Biochemist: The target is the putative zinc ribbon domain-containing protein: MKTCIACGMPMKDASEFAAGDLSKDYCVHCARPDGSMQSYTEKLDGFSSFIMKTQGLNKEVADETARNIMKTLPAWQ

The starting nanobody is: QVQLVESGGGLVQPGGSLRLSCAASGFSISDWMMTWVRQAPGKGPEWIAVILVNGHIVRTDSTKGRFTISRDNAKNTLYLQMTSLKPEDTALYYCAKLSYRFDDGKYRGPGTQVTVSS

The predicted pose of the binder on its target:
């Protein structure tokens, strides 16, 4: 199972890959509508919001968590 | 159905150690990012650590390396090893699964209480 280089989430089905393209190494959640990968700032904002929603963390904690996770991901090296 | 159940909490003296367990069912923990979070009385939640699918670990600086997240994929269980415990570590500790699929059931367990007191 592949993991997204930008957010670390698993990509199990073709629909989870950017543009449904199995050759992409980032997921639909890290893509813009045109299929290109989001910027660092765009991904940080989205990832933090996702963490808040799924973990119940406040914004400050979610932002710090997102930044710390992103430091370990290939897209943001 | 996704379920997470924490255990291993309890009363411990300052300087002591505890290992918390998070037994997962309904999904494989090796496929997801898994986290530990704590909430002390009267405070907001505090993120402690996350283990990524590839095994990388990211930890909060606030515990100064005293807490280590790990997993046993064969037992489908997440762990938090806590050492050099302090009264300020007193909190409800819970584990959580990070998933873009919002309808996967529970995203966190009910938690296990850790109380550090003489």

Structural biologist: Every structure and outcome here is a computed prediction, not a laboratory measurement.

Biochemist: Numbering sequentially along each chain, we begin with D to E at binder position 31 in CDR1 and A to Y at 96 in CDR3. D31 touches target M1 and forms a salt bridge with K12, while A96 grazes target Q55. A help, a hindrance, or neither?

Structural biologist: A predicted help, so this becomes the template for further replacements. E31 keeps both contacts and also lies against target K12. Y96 and binder T35 settle against target Q55, which loses a hydrogen bond to the binder's K97 backbone. The longer side chains may cover more surface, but neither earns separate credit.

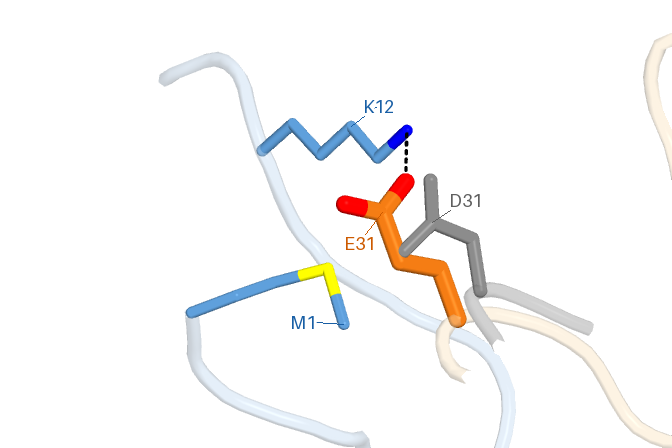
D to E at position 31, with the old side chain gray, the new one orange, and target M1 and K12 blue. Here and below, any dashes link polar atoms that lie close in one sampled model; the text goes by what most predictions agree on, which may be fewer bonds.

Biochemist: Next come W to Y at position 32 in CDR1 and Y to K at 100 in CDR3. W32 rests on target P10, and Y100 on target C7, M9, H29 and F50. I need something at least as good as the template. Does this clear that bar?

Structural biologist: No, it is predicted to fall short. Y32 only brushes target M9, although binder L52 gains target I69. K100 retains just M9 and sits near the target's positive K12, suggesting both lost packing and repulsion.

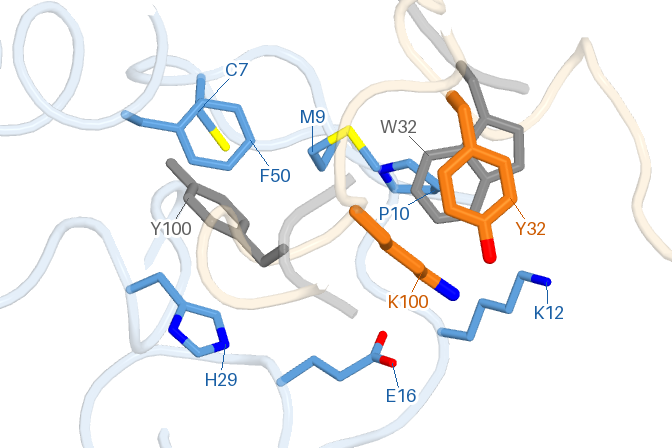
Y to K at position 100 and W to Y at 32, with target M9, P10, K12 and F50.

Biochemist: So if I introduce Y to K at position 100 alone, replacing the ring on that same patch, does binding go down?

Structural biologist: Yes, predicted binding drops, and no reliable pose emerges. A charged, flexible chain is probably a poor substitute for a ring on this largely nonpolar surface.

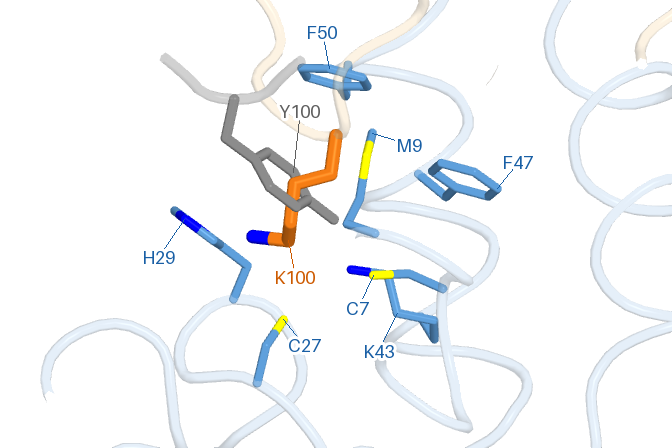
Y to K at position 100, overlaid on the template's pose, with target C7, M9, H29 and F50.

Biochemist: Take V to D at position 53 in CDR2 and D to K at 103 in CDR3. V53 touches target T3, and D103 has no lasting contact. What is the net effect?

Structural biologist: A large net loss in predicted binding. The pose is too uncertain to read contacts from, and this round cannot divide the blame.

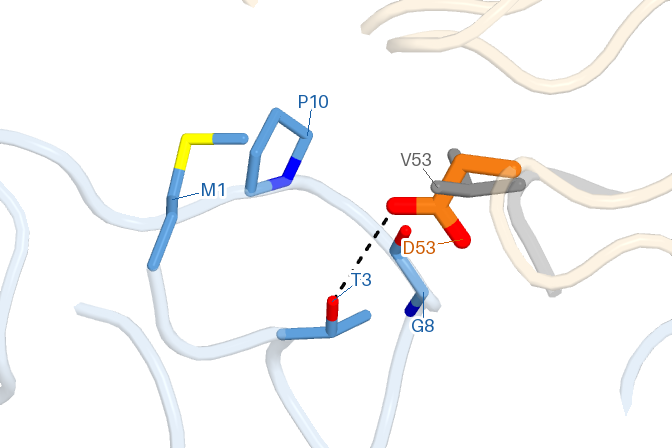
V to D at position 53, with target M1, T3, G8 and P10.

Biochemist: Is the interaction likely to be reinforced by L to I at position 52 in CDR2 and L to V at 98 in CDR3? L52 skims target T72 and L73, while L98 nestles against target M9, F50 and Q55.

Structural biologist: No, it is predicted to be badly undermined, with no trustworthy pose. Valine may be too short to reach leucine's partners, though the altered branching at 52 could also matter.

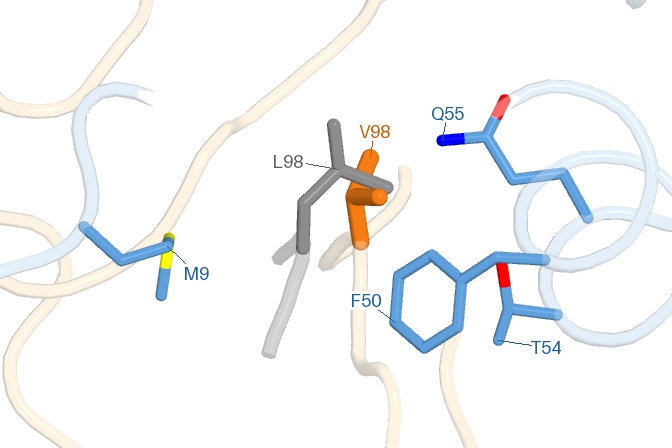
L to V at position 98, with target M9, F50, T54 and Q55.

Biochemist: What is your verdict on V to D at position 53 alone, where valine meets target T3?

Structural biologist: A major hindrance in the prediction, even with position 103 untouched. There is no dependable pose, but I suspect a carboxylate is costly to shield from water where valine fits.

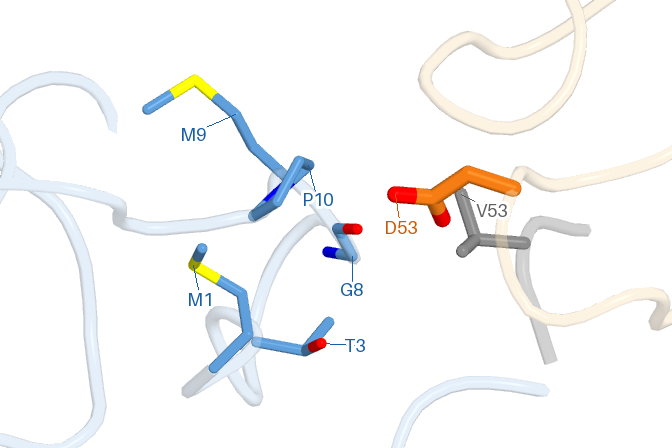
V to D at position 53, with target T3, G8, M9 and P10.

Biochemist: Binder S99 in CDR3 lightly touches target M9 and F50. Does S to L at position 99 at least match the template?

Structural biologist: No, its predicted binding falls short, and its placement is uncertain. Nearby nonpolar residues may not leave room for a bulkier side chain.

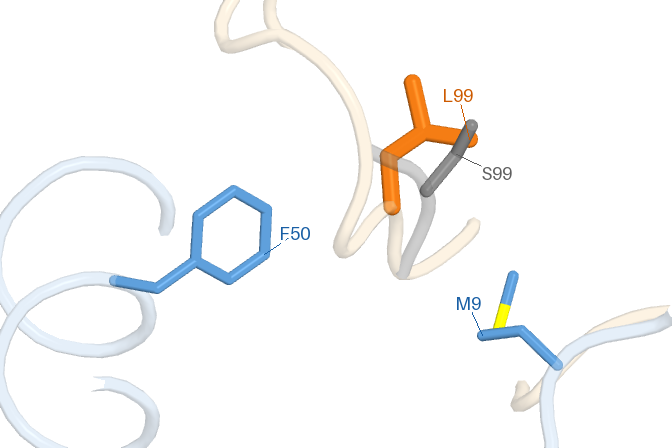
S to L at position 99, with target M9 and F50.

Biochemist: If I introduce Y to V at position 96, where the ring leans on target Q55, does binding go down?

Structural biologist: Yes, it is expected to drop. Without a clear pose, I can only infer that valine offers glutamine neither a broad face nor a hydrogen-bonding side chain.

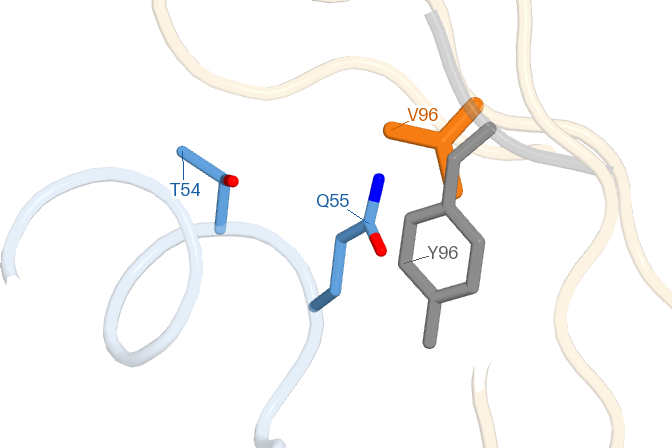
Y to V at position 96, with target T54 and Q55.

Biochemist: What is the net effect of S to M at position 99 with R to G at 101 in CDR3? S99 grazes target M9 and F50, and R101 grazes target E16.

Structural biologist: A predicted net loss. M99 touches the same residues just as lightly, and G101 skims target H29 and F50. Among other shifts, binder Y100 gains a hydrogen bond to target K43, while binder T35 loses one to target Q55. Glycine may loosen the loop, but the contacts give no clear explanation.

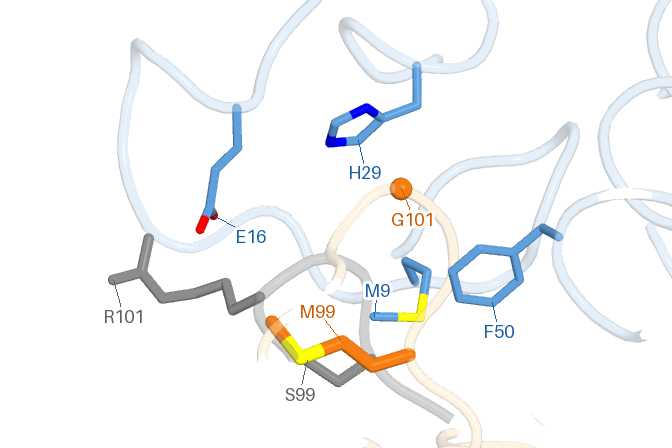
S to M at position 99 and R to G at 101, with target M9, E16, H29 and F50.

Biochemist: Would V to D at position 58 in CDR2, with D to E at 103, reinforce the interaction? V58 rests on target N68, and D103 has no regular partner.

Structural biologist: No, the modelled interaction is severely undermined and has no settled pose. Putting charge at a packing position is the likelier cause, though it is not isolated.

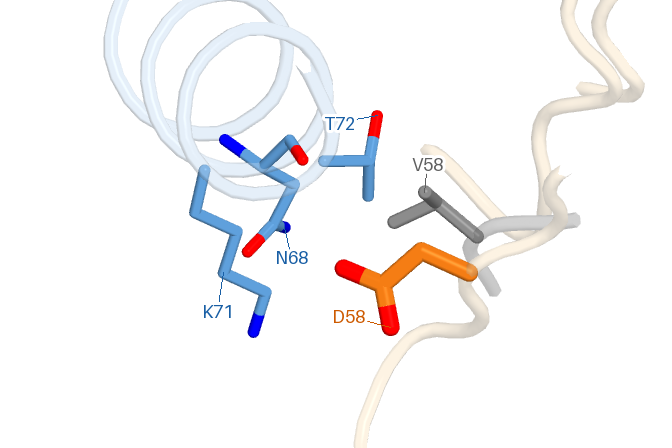
V to D at position 58, with target N68, K71 and T72.

Biochemist: Now consider V to A at position 53 and Y to S at 96, which contact target T3 and Q55 respectively. Help, hindrance, or neither?

Structural biologist: Neither, really, as predicted, so the template stays. A53 just reaches target G8, and binder E31 and T35 lose some packing, but S96 forms a hydrogen bond with target Q55. That bond may offset the losses.

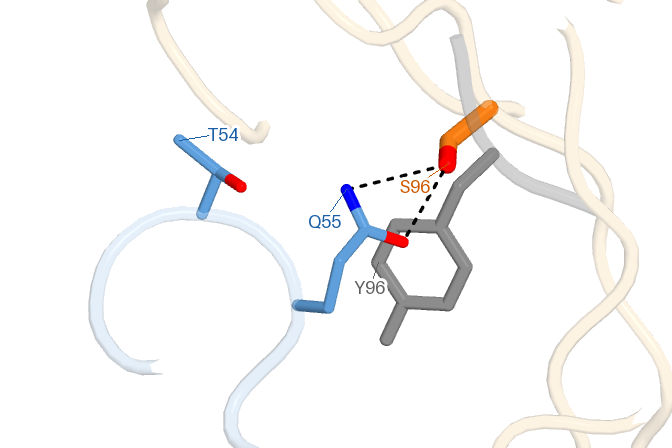
Y to S at position 96, with target T54 and Q55.

Biochemist: Binder F102 in CDR3 makes no consistent target contact. Does F to K at position 102 clear the template's bar?

Structural biologist: Yes, it is predicted to surpass it, and becomes the template. K102 has no steady partner either, but neighbouring R101 gains a salt bridge to target D13, while binder T35 loses its hold on target Q55. The benefit may be indirect, through the loop's position.

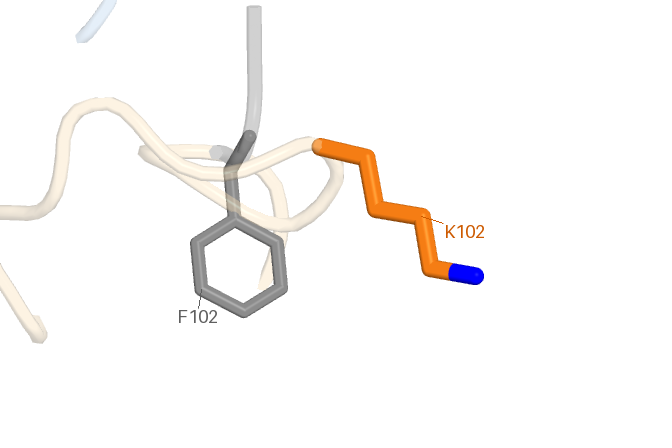
F to K at position 102, with no target residue near enough to draw.

Biochemist: If I introduce Y to Q at position 107, another CDR3 site without a stable target contact, does binding go down?

Structural biologist: No, predicted binding goes up, and the replacement is carried forward. Q107 makes no stable contact either, so the contacts do not explain the gain.

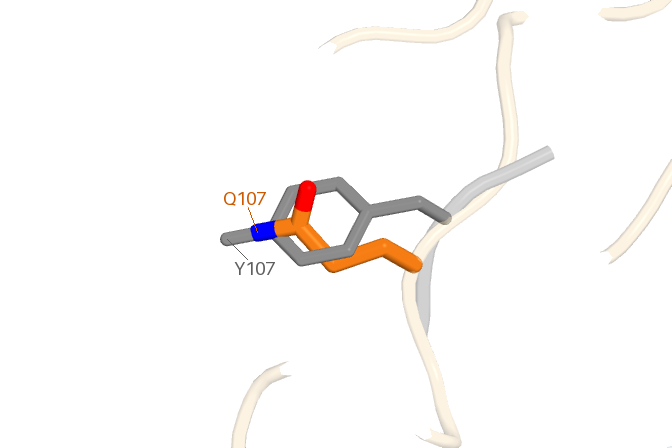
Y to Q at position 107, with no target residue within drawing range.

Biochemist: What is the net effect of Y to T at position 96 and Y to L at 100? Y96 now lies on target T54 and Q55, and Y100 on target C7, M9, H29 and F50.

Structural biologist: A large computed loss. T96 scarcely reaches Q55. L100 keeps C7 and F50 but trades M9 and H29 for target F47, and contacts shift in the other two loops. The binder may sit differently without these rings.

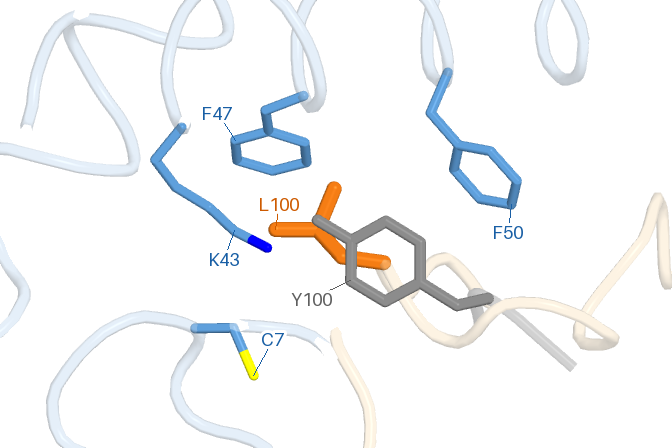
Y to L at position 100, with the template overlaid on the new pose beside target C7, K43, F47 and F50.

Biochemist: Starting from those same contacts, are Y to E at position 96 and Y to F at 100 likely to reinforce the interaction?

Structural biologist: No, they are predicted to weaken it greatly, leaving no credible pose. The new charge at 96, the missing hydroxyl at 100, or both could be responsible.

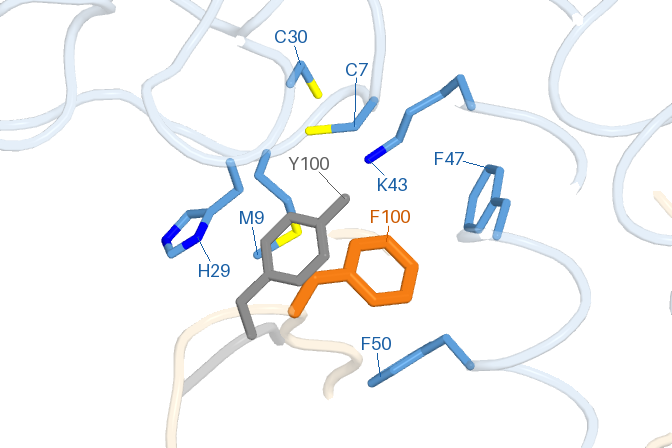
Y to F at position 100, with target C7, M9, H29, K43 and F50.

Biochemist: And your verdict on Y to A at position 96 with Y to M at 100, again replacing the rings against target Q55 and the M9 patch?

Structural biologist: A severe predicted hindrance. A96 only brushes Q55, M100 lies against target C7, K43 and F47, and binder W32 leaves target P10 and K12 for M9. Being nonpolar may not suffice at 100, although 96 changes too.

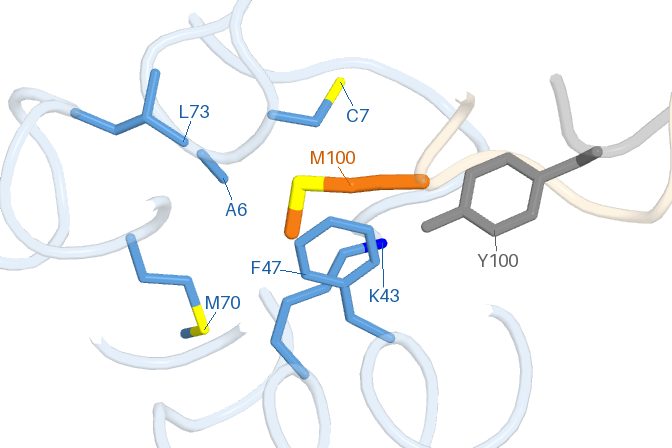
Y to M at position 100, with the template overlaid on the new pose beside target C7, K43 and F47.

Biochemist: This round pairs M to F at position 33 in CDR1 with Y to L at 100. M33 touches target G8, and Y100 its usual patch. Is that at least as good as the template?

Structural biologist: No, it falls far short in the prediction. F33 keeps G8 and adds target M9, but L100 holds only target F47, and binder W32 and V53 lose their earlier partners. Removing tyrosine is the probable cause, though F33 may contribute.

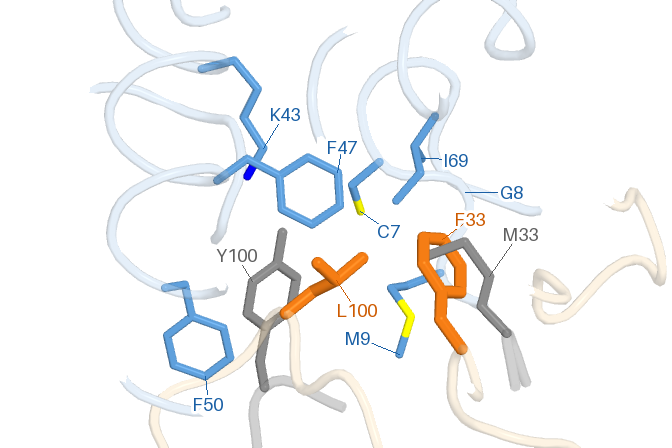
Y to L at position 100 and M to F at 33, with target G8, M9, F47 and F50.

Biochemist: Suppose I introduce H to T at position 56 in CDR2 and Y to N at 96. H56 meets target T72, and Y96 target T54 and Q55. Does binding go down?

Structural biologist: No, modelled binding goes up, and both join the template. T56 keeps T72, while N96 rests against Q55 and hydrogen-bonds to it. Pairing the amides plausibly helps, even with binder R101 now near the target's positive K12, but neither replacement is tested alone.

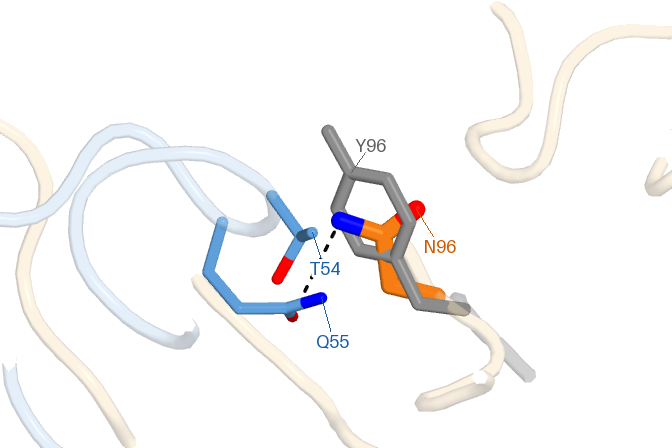
Y to N at position 96, with target T54 and Q55.

Biochemist: What is the net effect of N to T at position 96 and Y to K at 100? N96 bonds to target Q55, and Y100 covers its patch while hydrogen-bonding to target K43.

Structural biologist: A large net loss in predicted binding. T96 preserves the Q55 contacts. K100 keeps target H29 and F50, but loses C7, M9 and the hydrogen bond, placing positive charge beside K43. Binder L98 also loses target M9. That points toward the lysine.

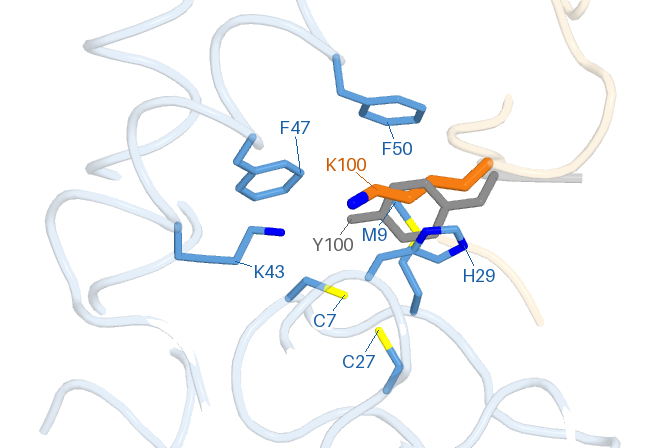
Y to K at position 100, with target C7, M9, H29, K43 and F50.

Biochemist: Which design comes out best overall?

Structural biologist: The template carrying D to E at position 31, H to T at 56, A to N at 96, F to K at 102 and Y to Q at 107. It is predicted to bind far better than the start, with a confidently modelled interface.

Its sequence is: QVQLVESGGGLVQPGGSLRLSCAASGFSISEWMMTWVRQAPGKGPEWIAVILVNGTIVRTDSTKGRFTISRDNAKNTLYLQMTSLKPEDTALYYCNKLSYRKDDGKQRGPGTQVTVSS

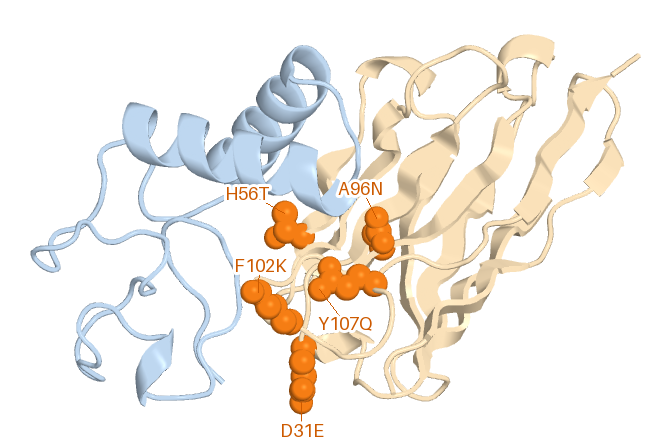
The whole final complex, with the target pale blue, the binder pale orange, and side chains that differ from the start as orange spheres.

Biochemist: So what does this target want from a binder?

Structural biologist: The predictions favor tyrosine at 100, covering target C7, M9, H29 and F50 and hydrogen-bonding to K43, beside leucine at 98 against target M9, F50 and Q55. At 96 they favor a partner for Q55, with asparagine in the best design and tyrosine or serine workable in other combinations.

Around that core, binder E31 pairs with target K12, and binder R101 with target D13 and E16. Binder W32, M33, W47, V50, V53, T56 and V58 supply packing, and binder T35 another hydrogen bond to Q55. Lysine at 102 and glutamine at 107 are favored over aromatic rings despite lacking steady contacts.

The predictions argue against lysine at 100, aspartate at 53, valine at 96 and leucine at 99, each unfavorable alone. Aspartate at 58, valine at 98 and the other replacements of Y100 also look best avoided, though that evidence comes only from paired changes.